The target is the thiamin/hydroxymethyl pyrimidine-binding YkoF putative domain-containing protein from Moorellaceae, and the binder is an antibody Fv, numbered sequentially along each chain.

Target sequence: MMLACQLSLYPLGTAAYTPVIKEAVAALEQSGVEVEVNAMSTIIRGEEEAIWRAARQLFRVAADRGEAVLIMTVSNRCGCKVATG
Starting heavy and light chains: VH: QVQLVQSGGGVVQPRRSLRLSCAASGFTFSKSNMHWVRQAPGKGLEWVAVILRVLDSKYYADSVKGRFTVSRDNSKNTLYLQMNSLRAEDTSVYYCARTNWIINTETGELEYKATWGQGTLVTVSS VL: QPVLTQPPSASGSPGQRVTISCSGSSSNIGAFGVNWYQQLPGTAPKLLIYSDNKRPSGVPDRFSGSKSGTSASLAISGLQSEDEAVYYCAAGHLDLSKFNVFGGGTKLTVL

Here is the predicted structure of the unmutated complex.
């Protein structure tokens, strides 16, 4: 089942969070999902098991460095297929 | 179609430098992860470096860290590997490779793309 | 030294099925999908399998992959003489100084 998931990762207690975000994105790029990154959020699309593993790894990268918040919005309406008439 | 054409190899003395080039065509270069992978004569594949599409983040194998630098020029669709302080153990065929995860919008399925250049021999010898 | 462990060689007769194993750890195969590459003599590697068991377009369905825990397997059915090559497993890695890890390669001989 193809899912779409919006991820917003907030490392807590650090003024310079860029290294945490870089490592987190590096983990996503290895996780067998399509990744679309913007300044404040990331959308990943992929098969369900890959999505759950990617989200878990993303959070763990941040959690290994300190406290963090991850907000996830998950849908089975991934928009992966272009509608045709 | 998708093509990676490599250049810049050759014979070089220890402790000298060399820059490898990998010219890309047939895909969106700036949206791809680009890798260097090497293969010593008669040996297996060893990952060397990556430059990620996101933030141009760069990661290196411990064996080359501090000596090699990966970079790219998106205006020329070209990937580079700057190799400094070369050692005999750096002798290898060097491959560039492109990877990306792409949704096929006709099928809705996720596809992995992995394309390799032809390889460039670097020989480090006295 | 290769991070993933493969047998150095394998063999089979035309028409038979052969399997090639790949053993890793929780830091690589246990955390990320497994890719398989075919390297024909004198050529660059070519992607055969990604995400444990998926085939790119143009790869025949006689190539298949599987994963269990920290181990993976490539199976080649209906073995043909052109399958004679070196096969590498590969995976991501939690340590970014390793990023992508490869097996040592398995040289397949078609008898």
């Amino acid at each position: 089942m193809m899912l779409a998931c919006q991820l917003s990762l907030y490392p807590l207690g650090t003024a310079a969070y860029t290294p945490v975000i870089k490592e987190a994105v590096a983990a996503l790029e290895q996780s067998g999902v399509e990744v679309e990154v913007n300044a404040m959020s990331t959308i990943i699309r992929g098969e369900e098991e890959a999505i759950w593993r990617a989200a878990r790894q993303l959070f763990r990268v941040a959690a290994d460095r300190g406290e963090a918040v991850l907000i996830m919005t998950v849908s089975n309406r991934c928009g992966c297929k272009v509608a045709t008439g | 179609q998708v093509q990676l054409v490599q250049s810049g190899g050759g014979v070089v003395q220890p402790r000298r430098s060399l820059r490898l080039s990998c010219a890309a065509s047939g895909f969106t270069f700036s949206k791809s992860n680009m890798h260097w992978v090497r293969q010593a004569p008669g040996k297996g594949l060893e990952w060397v470096a990556v430059i990620l599409r996101v933030l141009d983040s760069k990661y290196y194998a411990d064996s080359v860290k501090g000596r090699f630098t990966v970079s790219r020029d998106n205006s020329k669709n070209t990937l580079y590997l700057q190799m400094n302080s070369l050692r005999a153990e750096d002798t290898s065929v060097y491959y560039c490779a492109r990877t990306n995860w792409i949704i096929n919008t006709e099928t809705g399925e996720l596809e992995y793309k992995a394309t390799w250049g032809q390889g460039t021999l670097v020989t480090v010898s006295s | 030294q290769p991070v993933l462990t493969q047998p150095p060689s394998a063999s089979g007769s035309p028409g038979q099925r052969v399997t090639i194993s790949c053993s890793g750890s929780s830091s690589n195969i246990g955390a990320f999908g497994v890719n398989w590459y075919q390297q024909l003599p004198g050529t660059a590697p070519k992607l055969l399998i990604y995400s444990d068991n998926k085939r790119p377009s143009g790869v025949p369905d006689r190539f298949s992959g599987s994963k269990s825990g920290t181990s993976a397997s490539l199976a080649i059915s209906g073995l043909q003489s052109e399958d004679e090559a070196v096969y590498y497993c590969a995976a991501g890695h939690l340590d970014l100084s390793k990023f992508n890890v490869f097996g040592g390669g398995t040289k397949l001989t078609v008898l």

Every structure here was computed, and every change in binding is a model's estimate from the predicted interface, not a measurement.

The first round made a single swap, heavy L110V, in the third CDR loop of the heavy chain. In the starting design, heavy Leu110 packed against target Val33 and Glu34. The swap was predicted to strengthen binding, so it was carried forward and became the template. Heavy Val110 made only light contact with target Met2, Gly32 and Glu34. Elsewhere, the backbone of heavy Ile103 gained a hydrogen bond to target Glu34, and light Phe32 now packed on target Gln57. A likely reason is that the smaller side chain let its neighbors settle closer, since its own contacts shrank.

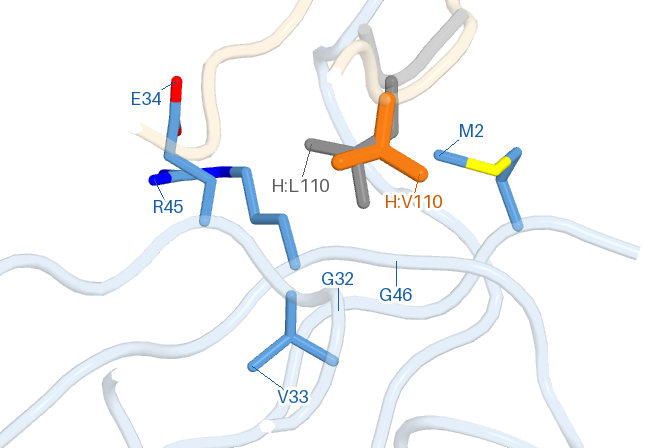
Heavy L110V, with the old side chain in gray, the new one in orange and target residues including Val33 and Glu34 in blue. In every panel, a dashed line is a polar contact in that particular model; the discussion ignores those that don't recur across predictions.

The second round paired heavy E106T with heavy G108H, both in the same loop. In the template, heavy Glu106 lightly touched target Lys81, while heavy Gly108 brushed target Met2, Cys80 and Lys81. Together the swaps were predicted to weaken binding, and the template stayed as it was. Heavy Thr106 had no steady contact with the target, and heavy His108 kept only a slight touch on target Met2. The backbone pairing between heavy Thr105 and target Val82 was also lost. Removing a negative charge beside a lysine may have contributed, but the pair cannot be separated.

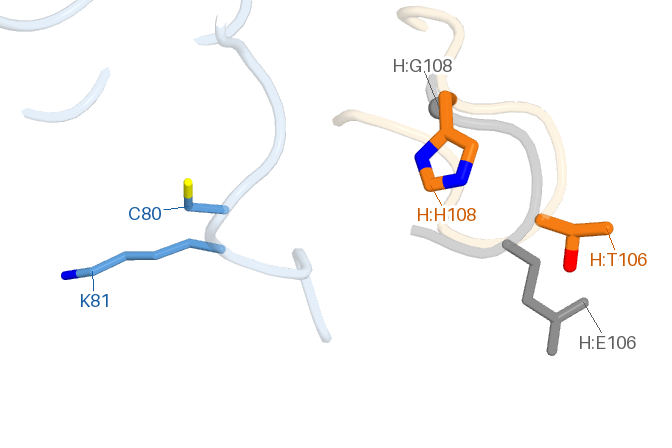
Heavy E106T and G108H, shown near target Cys80 and Lys81.

The third round returned to these two positions with heavy E106Q and heavy G108N. The old residues were the same: a glutamate near target Lys81 and a glycine lightly touching target Met2, Cys80 and Lys81. This pair, too, was predicted to weaken binding, and the template did not change. Heavy Asn108 did pack on target Lys81, but heavy Gln106 lost its steady contact, and the backbone hydrogen bond from heavy Thr105 to target Val82 disappeared again. Glutamine is close to glutamate in size but has no charge, so the result fits the idea that the charge matters here, without proving it.

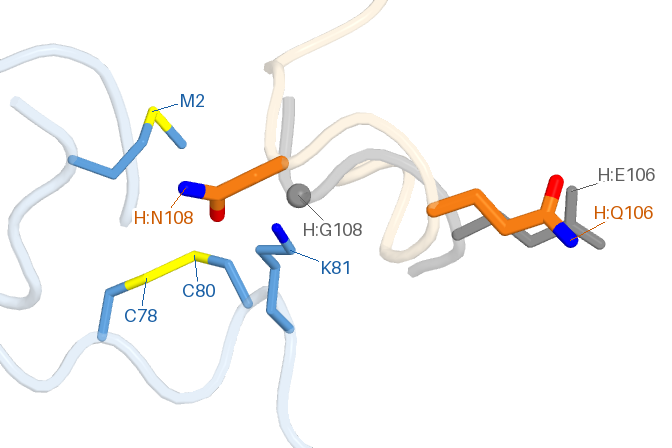
Heavy E106Q and G108N, shown with target Met2, Cys78, Cys80 and Lys81.

The fourth round moved to the light chain, with G33I in its first CDR loop and L94K in its third. Neither light Gly33 nor light Leu94 had a steady contact with the target. The combination was predicted to strengthen binding, and both swaps entered the template. Light Ile33 now packed on target Ser31. Light Lys94 packed along target Arg60, even though the two carry like charges. Several older contacts dropped out, including the packing of heavy Arg53 on target Glu29, so the contact list does not fully explain the gain. Nor can it be assigned to one swap.

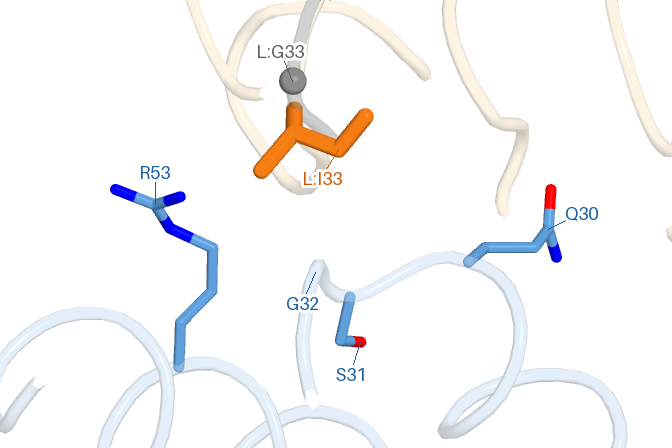
Light G33I, shown with target Gln30, Ser31, Gly32 and Arg53.

The fifth round joined heavy S57M, in the second CDR loop, to light F32M, in the first. Heavy Ser57 had only grazed target Lys22, whereas light Phe32 packed on target Gln30 and Gln57. Binding was predicted to weaken, and the template was kept. Heavy Met57 gained packing on target Lys22 and Val25, but heavy Leu55 lost its own packing on Lys22. Light Met32 merely touched target Gln57. The loss may reflect the missing aromatic ring at light 32, although heavy S57M changed at the same time.

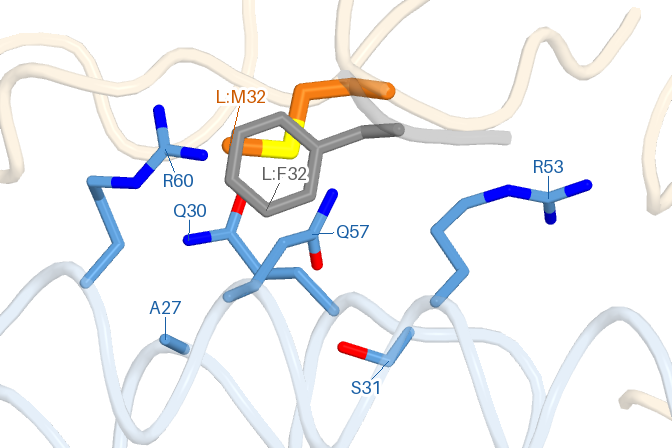
Light F32M, shown with target residues including Gln30, Arg53 and Gln57.

The sixth round combined heavy I103W with heavy V110I. In the template, heavy Ile103 packed on target Glu34 and Cys80, and heavy Val110 made light contact with target Met2, Gly32, Glu34, Arg45 and Gly46. The model predicted a large loss of binding, so neither swap was kept. Heavy Trp103 packed on target Arg45, Cys78 and Cys80, and heavy Ile110 packed on target Met2, Arg45 and Gly46. Yet the backbone bond between heavy Thr105 and target Val82 was gone. Probably the added bulk disturbed the loop, but the two swaps were not tested apart.

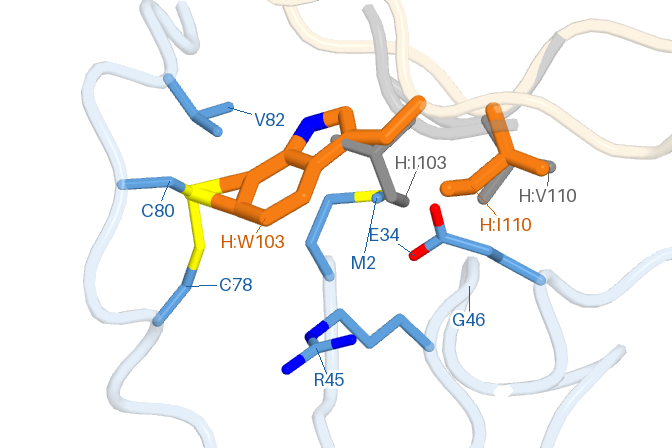
Heavy I103W and V110I, shown with target residues including Glu34, Arg45, Cys80 and Val82.

The seventh round tried two larger aromatic side chains, heavy L52W and light A31Y. Heavy Leu52 packed on target Ala26, and light Ala31 lightly touched target Arg53 and Gln57. The pair was predicted to weaken binding, leaving the template in place. Both new residues made more contact: heavy Trp52 packed on target Ala26, Glu29 and Gln30, and light Tyr31 on target Gln57. In exchange, heavy Tyr59 no longer packed on target Ala26, and the backbone of light His93 lost its hydrogen bond to target Gln30. The extra size may have displaced these neighbors, so more local contact did not mean a better interface.

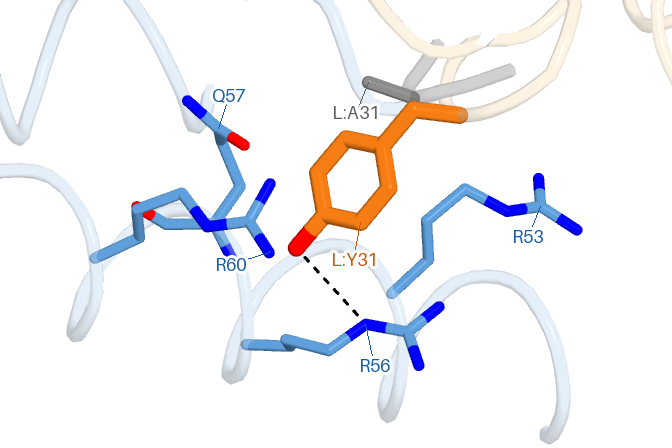
Light A31Y, shown with target Arg53, Arg56, Gln57 and Arg60.

The eighth round came back to light 32 with F32Y, alongside light N100H. Light Phe32 packed on target Gln30 and Gln57, and light Asn100 only grazed target Gln30. Predicted binding was essentially unchanged, and the template stayed. Light Tyr32 packed on both glutamines and also on target Ala27, while light His100 had no steady contact. Tyrosine keeps the aromatic ring, which may be why it was tolerated.

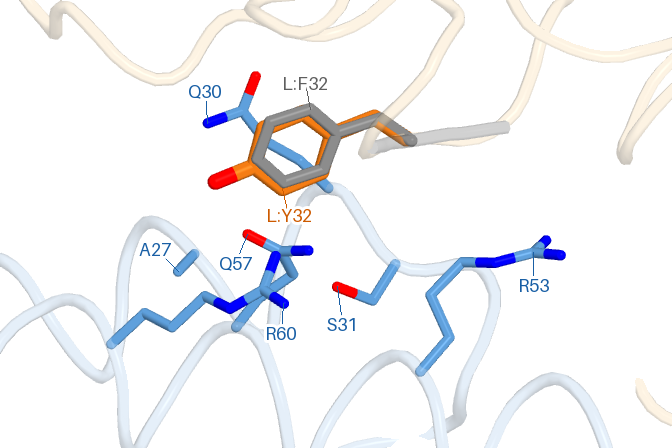
Light F32Y, shown with target residues including Ala27, Gln30 and Gln57.

In the ninth round the swaps were light F32G and light N100D. The starting points were as before: an aromatic ring packed on target Gln30 and Gln57, and an asparagine lightly touching Gln30. This time the model predicted weaker binding, and the template was retained. Light Gly32 only brushed target Arg53, and light Asp100 had no steady contact. Heavy Ile103 regained its backbone hydrogen bond to target Glu34, but that was not enough to offset the loss. Glycine has no side chain to fill the space left by the ring, which is a plausible cause, though N100D may have added to it.

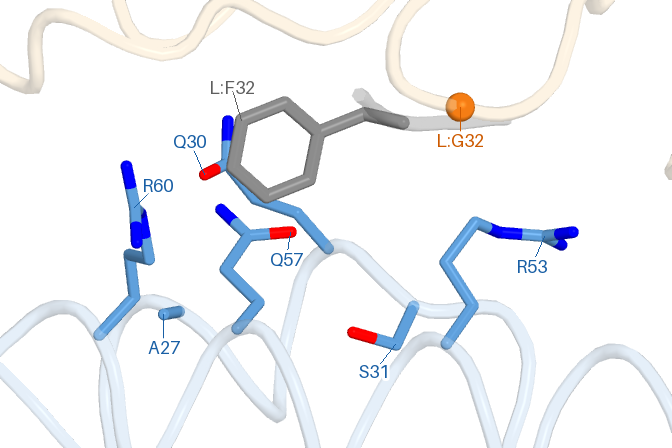
Light F32G, shown with target residues including Gln30, Arg53 and Gln57.

The tenth round made one swap, heavy T105S. Heavy Thr105 packed on target Val82 and paired with it, backbone to backbone. The change was predicted to leave binding about the same, and it was not carried forward. Heavy Ser105 kept both the packing and the backbone bond. Since that bond does not depend on the side chain, losing one methyl group probably cost little.

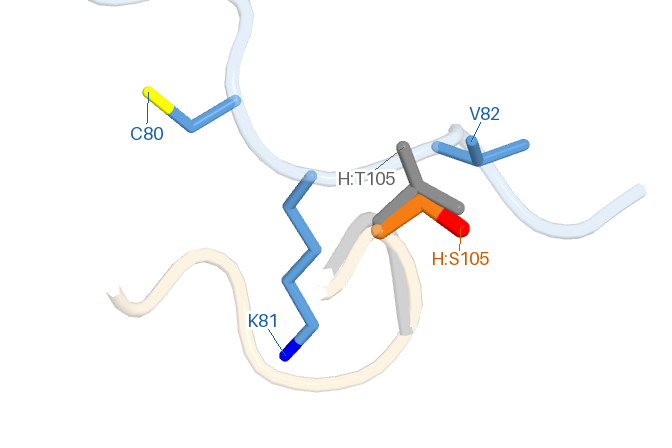
Heavy T105S, shown with target Cys80, Lys81 and Val82.

The eleventh round was also a single swap, light H93N, in the third CDR loop. The backbone of light His93 made a hydrogen bond to target Gln30. Predicted binding barely moved, and the template kept its histidine. Light Asn93 made the same backbone bond, and light Phe99 gained packing on target Ala26. Because the main contact comes from the backbone, the side chain could likely change without much effect.

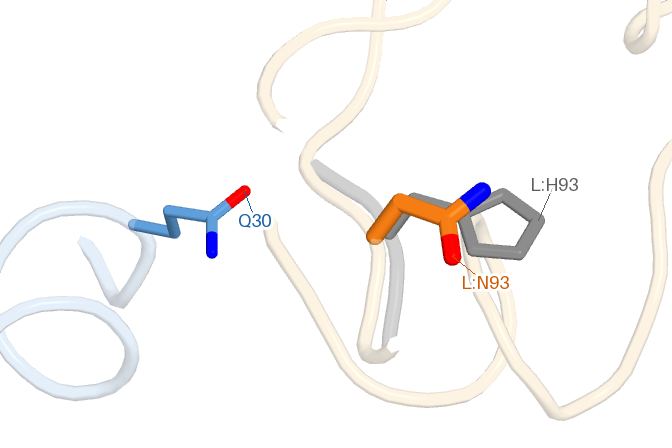
Light H93N, shown with target Gln30.

The twelfth round put heavy N33Q together with heavy W101I. Heavy Asn33 hydrogen-bonded to target Glu29. Heavy Trp101 packed on target Gly32 and Val33, and its side chain also hydrogen-bonded to the backbone of Glu29. The pair was predicted to weaken binding, so the template was unchanged. Heavy Gln33 still bonded to target Glu29 and added a bond to its backbone. Heavy Ile101 packed on target Gly32, Val33 and Glu34, but isoleucine cannot make the hydrogen bond that tryptophan had made, which may have mattered. Several new contacts to Glu29 from the second heavy loop did not rescue the design.

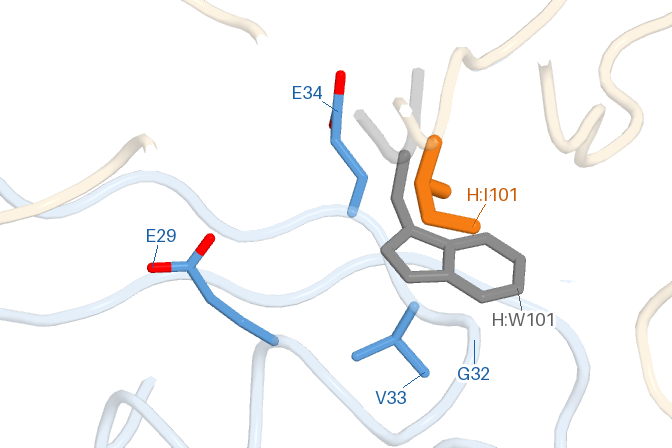
Heavy W101I, shown with target Glu29, Gly32, Val33 and Glu34.

The thirteenth round combined heavy L55Y with heavy T105S. Heavy Leu55 packed on target Lys22, and heavy Thr105 both packed on and paired with target Val82. The combination was predicted to strengthen binding, and both swaps joined the template. Heavy Tyr55 packed on target Lys22 and also reached Val25, while heavy Ser105 kept its contacts with Val82. T105S alone had made almost no difference on this same template, so the gain probably came from L55Y, whose broad aromatic ring covers more of the target.

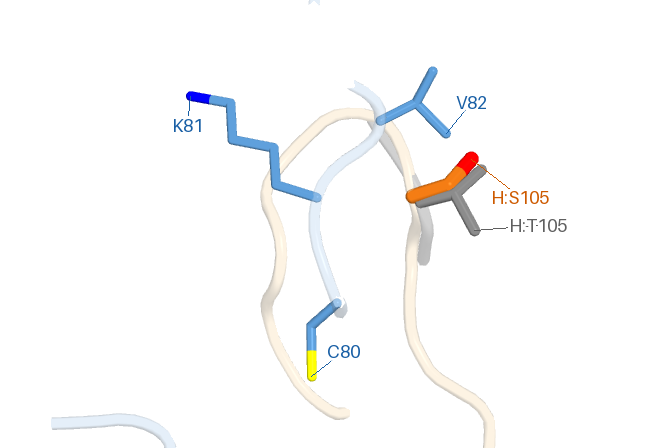
Heavy T105S, shown with target Cys80, Lys81 and Val82.

The fourteenth round tested heavy W101Y with heavy Y112L. Heavy Trp101 packed on target Gly32 and Val33 and hydrogen-bonded to the backbone of Glu29. Heavy Tyr112 had no steady contact. Predicted binding stayed about level, and the template was not replaced. Heavy Tyr101 packed only on target Gly32 and lost the bond to Glu29, while heavy Leu112 remained out of contact. The backbone of heavy Ile103 gained a hydrogen bond to target Glu34, which may have made up for part of the loss.

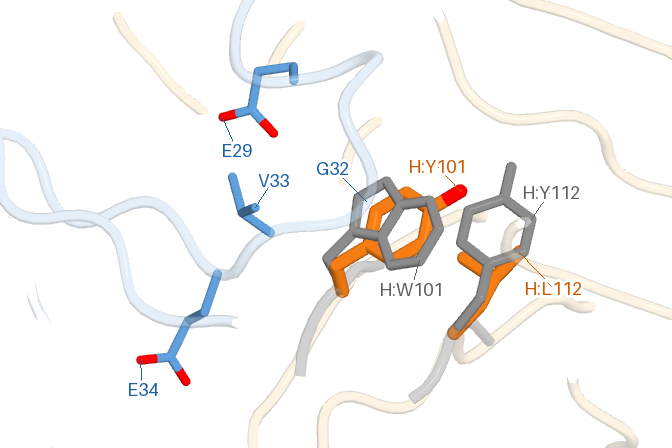
Heavy W101Y and Y112L, shown with target Glu29, Gly32, Val33 and Glu34.

The fifteenth round repeated heavy W101Y, now with light H93N. The tryptophan had the same contacts as before, and the backbone of light His93 was bonded to target Gln30. Again the model predicted little change, and the template stood. Heavy Tyr101 packed on both target Gly32 and Val33 but lacked the bond to Glu29. Light Asn93 kept its backbone bond, and light Phe32 gained packing on target Ala27. Tyrosine, still large and aromatic, seems an adequate stand-in for tryptophan here.

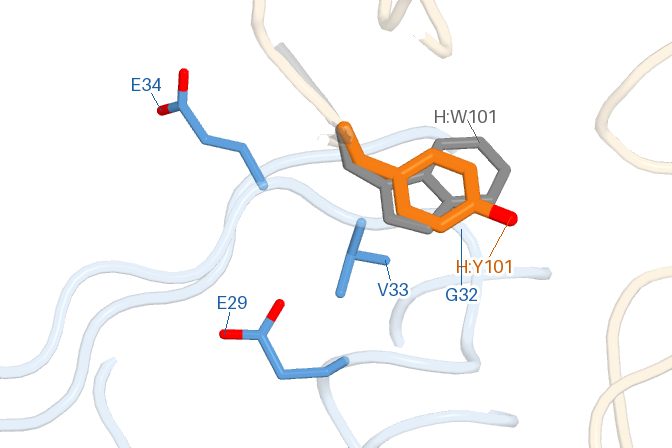
Heavy W101Y, shown with target Glu29, Gly32, Val33 and Glu34.

The overall best was therefore the template from the thirteenth round, carrying heavy L55Y, T105S and L110V with light G33I and L94K. It was predicted to bind far more strongly than the starting design.

Final heavy and light chains: VH: QVQLVQSGGGVVQPRRSLRLSCAASGFTFSKSNMHWVRQAPGKGLEWVAVILRVYDSKYYADSVKGRFTVSRDNSKNTLYLQMNSLRAEDTSVYYCARTNWIINSETGEVEYKATWGQGTLVTVSS VL: QPVLTQPPSASGSPGQRVTISCSGSSSNIGAFIVNWYQQLPGTAPKLLIYSDNKRPSGVPDRFSGSKSGTSASLAISGLQSEDEAVYYCAAGHKDLSKFNVFGGGTKLTVL

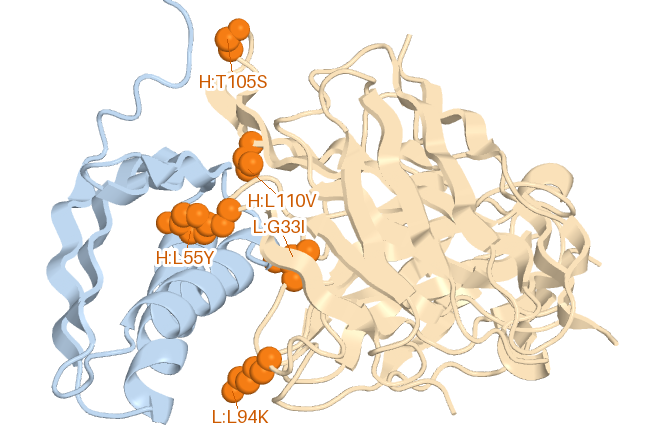
The whole final complex, with the target in pale blue, the binder in pale orange and the side chains that differ from the start as orange spheres.

For this target, the predictions favor a binder that covers the helix residues from Lys22 to Gln30 with well-fitted, mostly nonpolar or aromatic side chains. Heavy 55 favored tyrosine over leucine, against target Lys22 and Val25. Light 32 favored an aromatic residue: phenylalanine and tyrosine did about equally well, while methionine and glycine appeared only in weaker pairs. Heavy 101 accepted tryptophan or tyrosine, and isoleucine fared worse in a pair that also changed heavy Asn33. That asparagine and heavy Arg53, which forms a salt bridge with target Glu29, suit the acidic spot there, though Arg53 was never varied.

Along the strand and loop side, the predictions favor a compact third heavy loop. Valine did better than leucine at heavy 110, and isoleucine is the safer choice at heavy 103, since tryptophan there, paired with a bulkier residue at 110, came with the largest predicted loss. Heavy 105 can be threonine or serine, as long as its backbone pairing with target Val82 survives. Keeping heavy Glu106 and Gly108 is also favored, because both double replacements lost that pairing, though neither position was tested alone. At light 93, histidine and asparagine served equally well through the backbone. Light Ile33 and Lys94 helped as a pair, and their separate shares are unknown.

What to avoid is bulk added for its own sake. Larger side chains at heavy 52 and light 31, or at heavy 103 and 110, gained contacts of their own while others were lost, and the predictions favored the smaller residues.